# Side-chain substitutions in a minibinder for a GNAT acetyltransferase

The target is a GNAT family N-acetyltransferase from Bacillota.

Target sequence: MDYNITNELPTAEEFVQLRVDAGLSFRAIDASRQALLKSVYFVGLRSKENGALIGMGRLVGDGIMFIVSDIAVFPAFQGLGLGKVIMKHMKNYIDTNLDKTACVTLLADVPADGLYKQFGFQESAPASIGMIYPMK

Starting minibinder: SEEKRRALRDLRKIYLDLILERTSIFAAYQASSDGGKRREYASEHAATSAMKRGVVAAVRAVQAL

Here is the predicted structure of the unmutated complex.
Amino acid sequence: MDYNITNELPTAEEFVQLRVDAGLSFRAIDASRQALLKSVYFVGLRSKENGALIGMGRLVGDGIMFIVSDIAVFPAFQGLGLGKVIMKHMKNYIDTNLDKTACVTLLADVPADGLYKQFGFQESAPASIGMIYPMK
Amino acid sequence: SEEKRRALRDLRKIYLDLILERTSIFAAYQASSDGGKRREYASEHAATSAMKRGVVAAVRAVQAL
Repeated sequence: MDYNITNELPTAEEFVQLRVDAGLSFRAIDASRQALLKSVYFVGLRSKENGALIGMGRLVGDGIMFIVSDIAVFPAFQGLGLGKVIMKHMKNYIDTNLDKTACVTLLADVPADGLYKQFGFQESAPASIGMIYPMK
Repeated sequence: SEEKRRALRDLRKIYLDLILERTSIFAAYQASSDGGKRREYASEHAATSAMKRGVVAAVRAVQAL
């Protein structure tokens, strides 16, 4: 499988389709279009065969608080180490571009937490815990 | 094996075409305000979902060999 690594933003439709097909929650298209424009960093993997987006990762934040988000690979391409490629690029960006006092967090879906630990992420417990506000 | 690699390549090529087709249908759905057109696009997208699931299942089965 040959692919290009790109920082070019996908369309909202490409973004939402990849999220949902990879098992992540749906996001509204208009909200996604705006959210992508606010990305601090985006990395995408596109097939050399036909240009399809097959994997991605995104960093959002305001300069001192950042979230690693939207790490996804289409199921047909899982098991090829693409998640590690995405995280390598994410970690490199974080290490070279962010203020040393910044907080960088994520919520890891179990059992995907092993991927993030390989790239230096640690559980914040017991000093803190992650909390989610259920939207209605 | 060579047969396994060829099968995965062929299945993934089919899947790549499905990704582009599904994205195009999804975009058309989003751009349409006509209820009849939106229903047609939703039906078209749903039809591709069954094929998508079948290809994923086939990829996983071949990977397990």

All structures and binding effects described here are computed predictions, not laboratory measurements.

## R12K+Y15G

The first candidate, R12K+Y15G, ranks about level with the starting design. Both positions lie on the binder's first helix. Arg12 hydrogen bonds to the backbone of target Ala76 and rests on Phe77 and Leu80, whereas lysine reaches only Met1 and Phe77. Glycine gives up nearly all of Tyr15's packing against target Phe74, Ala76 and Phe77. New contacts elsewhere, such as binder Ile19 against target Ile54, may compensate. The starting sequence remains the working design.

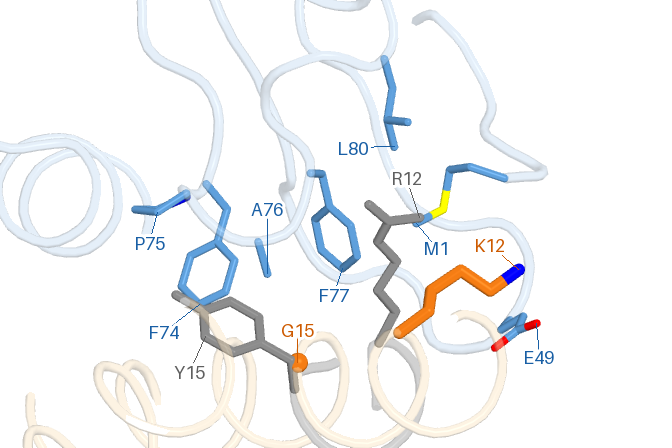
R12K+Y15G near target Met1, Glu49, Phe74, Pro75, Ala76, Phe77 and Leu80, with old side chains gray, new ones orange and target residues blue. Throughout, dashed lines are the polar contacts of just the one model drawn; the discussion ignores those that don't recur across predictions.

## I19V

I19V is predicted to weaken binding. Ile19, on the first helix, lies against target Ala52 and Phe74. Valine, a carbon shorter, keeps Phe74 and has a backbone hydrogen bond with Gln17, but no longer reaches Ala52. The salt bridge from binder Lys13 to target Glu49 also disappears. Isoleucine seems to fill this nonpolar spot better, and it stays.

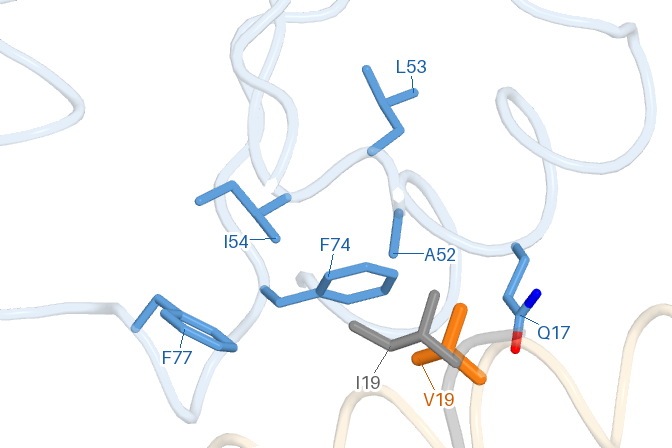
I19V with target Gln17, Ala52, Leu53, Ile54, Phe74 and Phe77.

## L20H+V56Q

The L20H+V56Q candidate ranks lower and is set aside. Binder Leu20 covers target Asn50 and Ala52, while the more polar histidine only grazes Asn50. On the second helix, glutamine touches target Pro75 as Val56 does. The lost leucine packing is the more visible change, but neither substitution is tried alone.

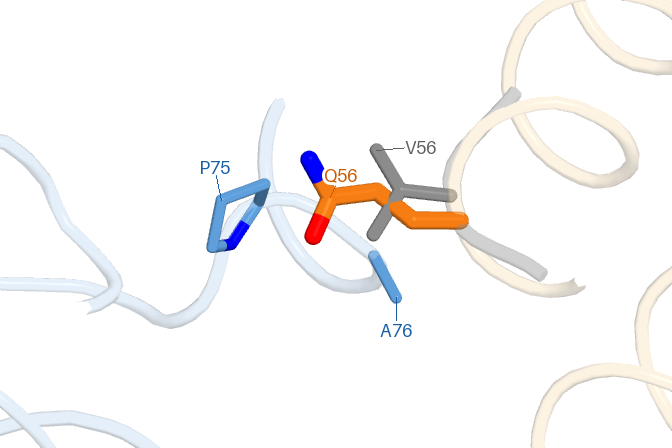
V56Q beside target Pro75 and Ala76.

## R12M

For R12M, the prediction is weaker binding. Methionine still lies against target Ala76 and Phe77, but it misses Leu80 and cannot donate a side-chain hydrogen bond to the Ala76 backbone. The salt bridge from binder Lys13 to target Glu49 goes too. A long nonpolar chain apparently does only part of arginine's job, so Arg12 is retained.

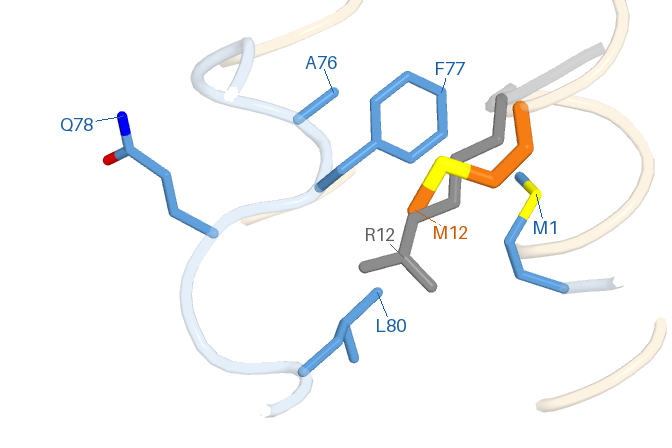
R12M among target Met1, Ala76, Phe77, Gln78 and Leu80.

## F26N+A27R

Together, F26N+A27R are predicted to be very damaging. Further along the first helix, binder Phe26 sits against target Glu13, Val16 and Ile29, and Ala27 touches Glu13. Neither replacement holds a stable contact, even though arginine could in principle pair with that glutamate. Losing the aromatic ring's broad nonpolar surface is a plausible cause, though the two effects cannot be separated. The pair is dropped.

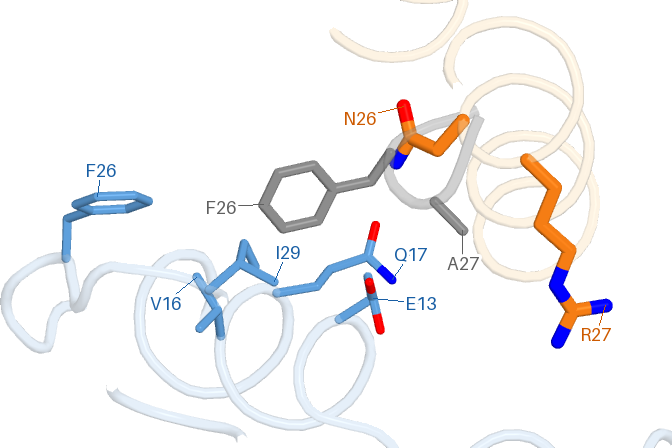
F26N+A27R with the target's Glu13, Val16, Gln17, Phe26 and Ile29.

## R12F+R22K

R12F+R22K ranks far lower, and the binder settles into a different pose. Phenylalanine gives up Arg12's backbone hydrogen bond and lies among target Ala52, Ile54, Phe74 and Phe77. At binder position 22, arginine's salt bridge with target Asp21 gives way to a lysine hydrogen bond with Gln17. The new ring may favor a competing hydrophobic placement, but this pair cannot establish that. The working design is unchanged.

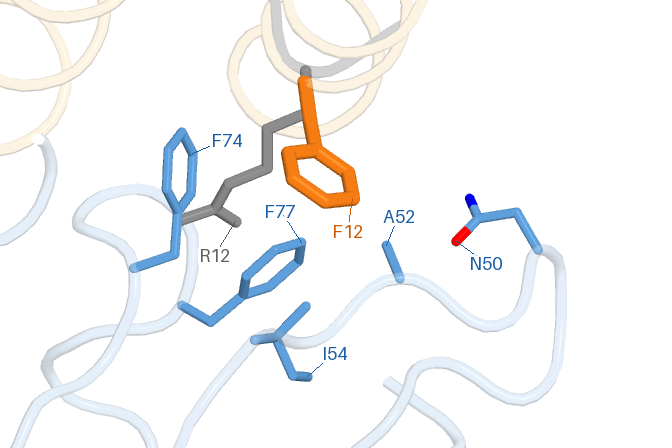
R12F with target Asn50, Ala52, Ile54, Phe74 and Phe77, the old binder overlaid on the new pose.

## R12K

On its own, R12K is predicted to weaken binding. Lysine keeps the positive charge and the contact with target Phe77, but loses Leu80 and the hydrogen bond to Ala76. Arginine's reach and flat, donor-rich tip probably matter more than charge alone, and it stays. The level result for R12K+Y15G suggests that glycine offsets this cost in that setting, for reasons the contacts leave unclear.

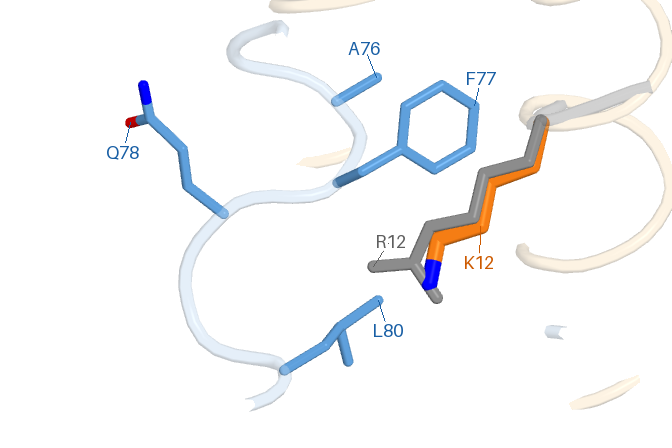
R12K beside target Ala76, Phe77, Gln78 and Leu80.

## A27Y+V59H

The candidate carrying A27Y+V59H ranks far lower and is discarded. In the working design, Ala27 touches target Glu13, and Val59 on the second helix rests against target Ala76. With larger rings at both positions, the model cannot place the binder reliably, so there are no trustworthy new contacts to show which substitution is responsible.

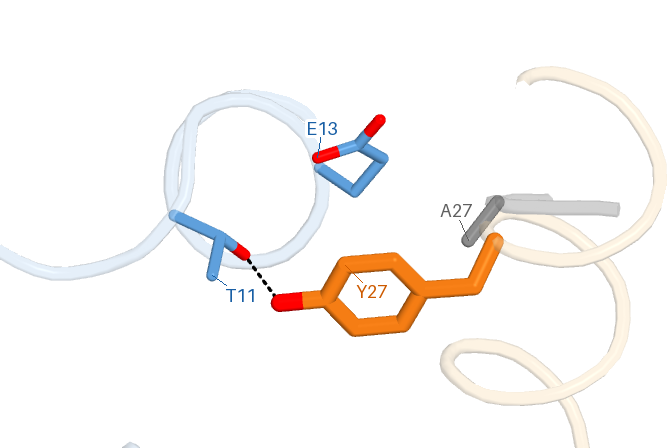
A27Y near target Thr11 and Glu13.

## A27Y

A27Y alone is predicted to be advantageous and becomes the working design. The tyrosine only brushes target Thr11 and Glu13, so its own contacts hardly explain the gain. A small adjustment across the interface may be responsible: binder Thr23 now hydrogen bonds to target Glu13, Lys52 hydrogen bonds to Gln17, and Val56 reaches Ala76. Binder Arg22 meanwhile loses its salt bridge with Asp21.

This result also points to V59H as the problem in the previous pair. A bulky, polar histidine likely fits poorly against target Ala76.

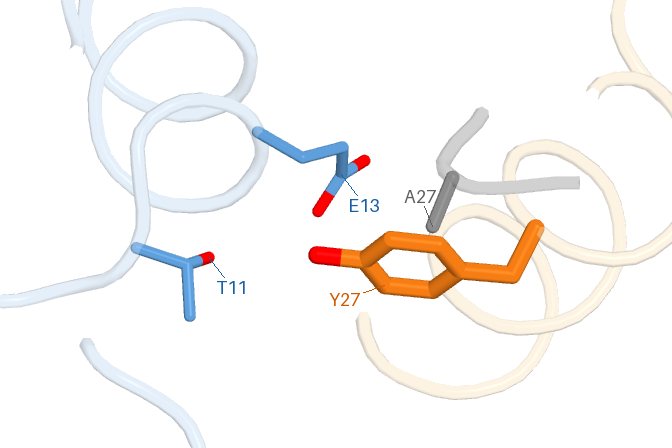
A27Y with target Thr11 and Glu13.

## Y15Q+R22W

Y15Q+R22W is predicted to weaken binding sharply. In the updated working design, Tyr15 hydrogen bonds to target Asp21 as well as covering Phe74, Ala76 and Phe77, and Arg22 leans on target Gln17. The candidate removes a ring from a nonpolar patch and replaces a positive charge near Asp21 with a large aromatic group. Either could be costly, and no dependable pose emerges to distinguish them. Neither is kept.

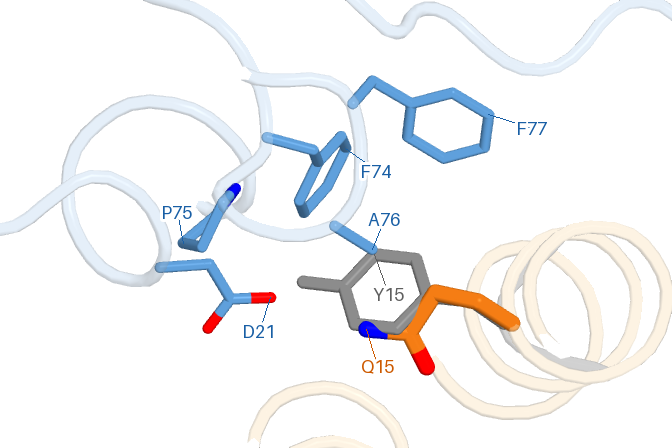
Y15Q with target Asp21, Phe74, Pro75, Ala76 and Phe77.

## L16W

With L16W, the ranking falls steeply. Leu16, on the first helix, fits against target Ser47, Glu49 and Phe77 and makes a backbone hydrogen bond with Asn50. Tryptophan lies against Asn50, Ala52 and Phe74 instead, and binder Lys13 loses its hold on Glu49. The ring is probably too large for leucine's niche, so Leu16 remains.

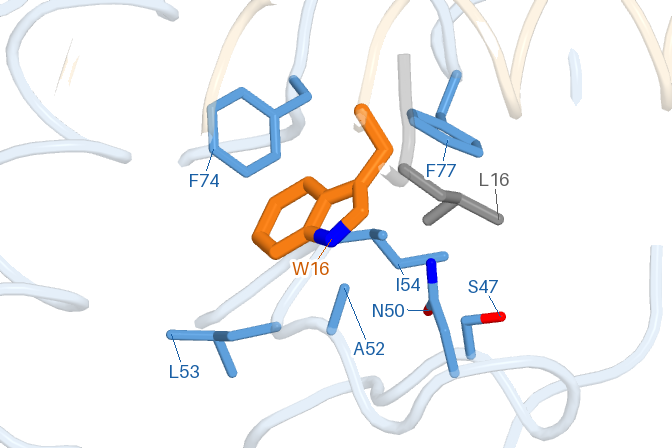
L16W among target Ser47, Asn50, Ala52, Leu53, Ile54, Phe74 and Phe77.

## Y15V+K52R

Y15V+K52R also ranks much lower and is not carried forward. Valine still touches target Phe74, Ala76 and Phe77, but lacks the hydroxyl that links Tyr15 to Asp21. On the second helix, arginine preserves Lys52's salt bridge with target Asp21 and adds packing against Asp21 and Phe74, but loses the hydrogen bond to Gln17. Binder Thr23 also parts from target Glu13. The lost polar links may matter, though this pair cannot apportion the effect.

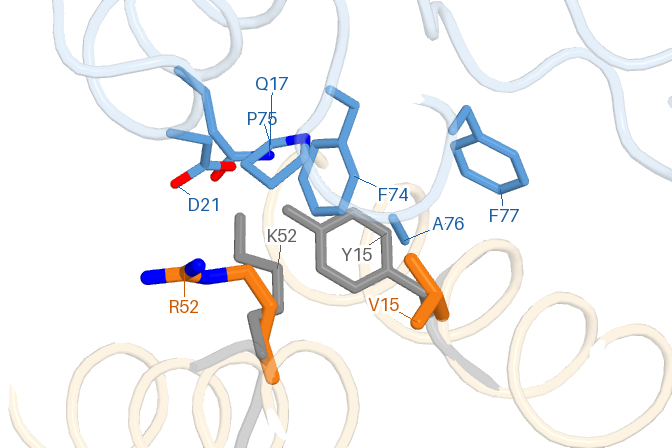
Y15V+K52R with target Gln17, Asp21, Phe74, Pro75, Ala76 and Phe77.

## K13N+Y27K

Weaker binding is predicted for K13N+Y27K. The short, neutral asparagine cannot replace Lys13's salt bridge with target Glu49. Lysine at binder position 27 lies more firmly against target Thr11 and Glu13 than tyrosine does, yet forms no salt bridge, and binder Thr23 loses its hydrogen bond to Glu13. Either substitution could contribute, and the working design keeps Lys13 and Tyr27.

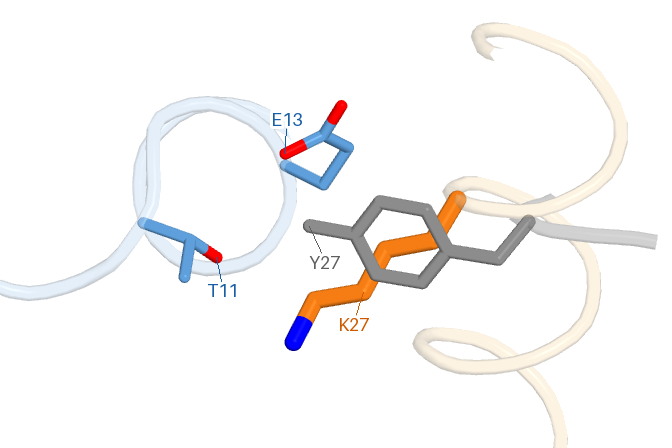
Y27K beside target Thr11 and Glu13.

## K52R

K52R by itself is predicted to be strongly damaging, despite conserving charge. The salt bridge with target Asp21 survives, but the hydrogen bond to Gln17 does not. Binder Ile19 also loses its contacts with target Gln17 and Ala52, and Thr23 loses its hydrogen bond to Glu13. Lysine's compact tip seems better suited to sitting between Gln17 and Asp21, so it stays. Since K52R alone is so costly, the earlier pair says little about Y15V.

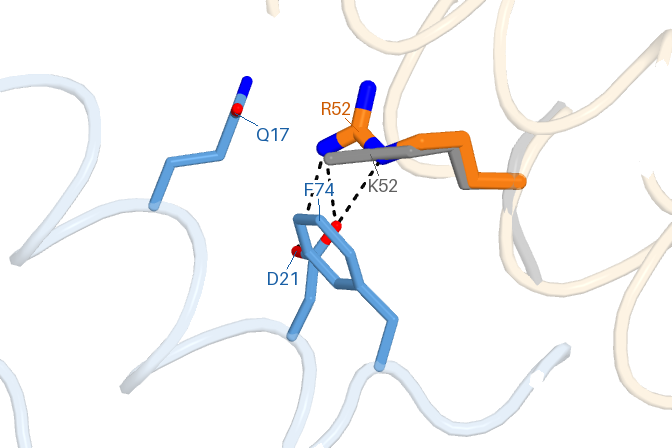
K52R with target Gln17, Asp21 and Phe74.

## Y15W

Y15W ranks far below the working design and is left behind. Tryptophan covers the same nonpolar target residues as tyrosine and adds Pro75, but the hydrogen bond to Asp21 is lost. So are the links from binder Ile19 to target Ala52 and from Thr23 to Glu13. Because glycine is tolerated here alongside R12K in the starting design, disruptive bulk is a likelier explanation than an absolute need for tyrosine.

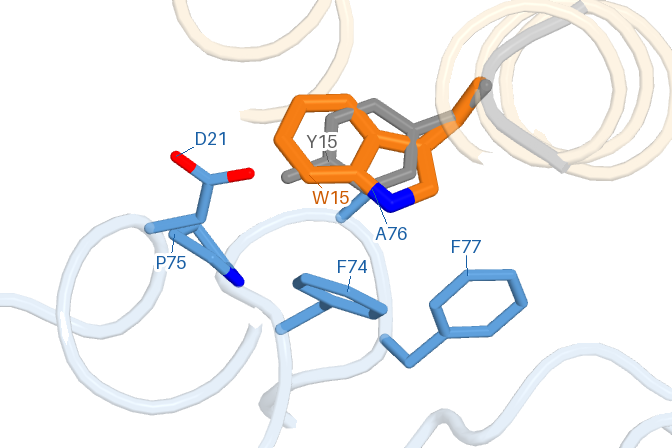
Y15W among target Asp21, Phe74, Pro75, Ala76 and Phe77.

## R22K+V59I

R22K+V59I is predicted to strengthen binding, and both substitutions enter the working design. Lysine keeps Arg22's packing on target Gln17 and restores the salt bridge with Asp21. Val59 has only a faint contact with target Ala76 by this stage, and isoleucine's extra carbon closes the gap.

Both changes make chemical sense, but neither can be credited alone. Several lower-ranking candidates also regain the salt bridge at position 22, so that bond is no guarantee. R22K's presence here does make R12F the likelier cause of their earlier joint result, although the background differs.

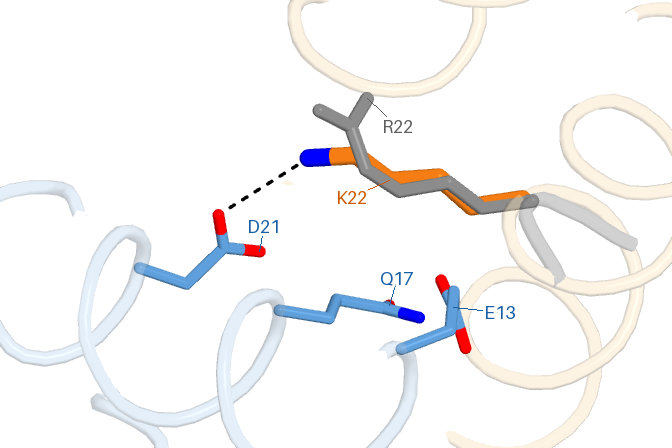
R22K with target Glu13, Gln17 and Asp21.

## R60F

The prediction for R60F is much weaker binding, and Arg60 is kept. This second-helix residue only skims target Pro75 and Gln78, and with phenylalanine the model finds no convincing placement for the binder. Such light contacts do not explain so large a drop. A charged, water-friendly side chain may simply suit the interface's edge better.

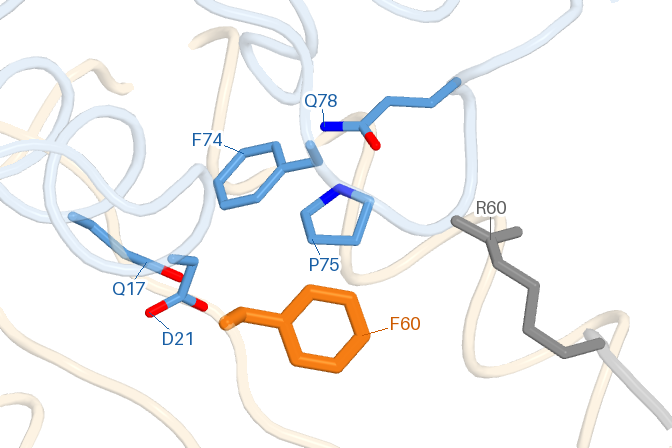
R60F with target Gln17, Asp21, Phe74, Pro75 and Gln78, the variant overlaid on the earlier design's pose.

## What this target wants from a binder

The best design overall carries R22K+A27Y+V59I. It ranks far higher than the start, and its interface is predicted with confidence.

Final minibinder: SEEKRRALRDLRKIYLDLILEKTSIFYAYQASSDGGKRREYASEHAATSAMKRGVVAAIRAVQAL

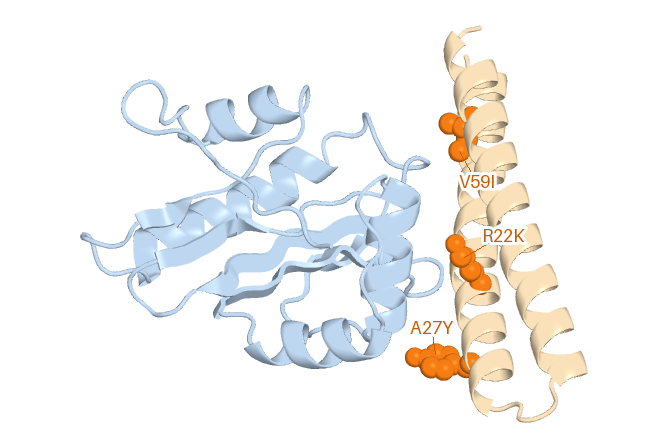
The final complex, with the target pale blue, the binder pale orange and side chains that differ from the start as orange spheres.

The predictions favor medium-sized hydrophobic side chains against the target surface around Asn50, Ala52, Phe74 and Phe77, supplied by binder Leu16, Ile19 and Leu20. Tyr15 sits alongside them, though its ring is not indispensable in every setting. Binder Phe26 covers target Ile29, while Val56 and Ile59 cover the loop at Pro75 and Ala76. Support for Leu20, Phe26, Val56 and Ile59 comes only from paired substitutions.

Among polar residues, the predictions favor arginine at binder position 12, reaching the backbone of target Ala76, and lysine at 52, joining Gln17 and Asp21. Binder Lys22 engages the same two target residues, Thr23 hydrogen bonds to Glu13 and Gln17, and Lys13 rests against Glu49. Tyr27 and Arg60 are favored despite little direct contact.

The predictions argue against tryptophan at binder positions 15 and 16, valine at 19, histidine at 59 and phenylalanine at 60. They also argue against treating lysine and arginine as interchangeable at 12 or 52, where the shape of the side chain appears to matter even when the charge is the same.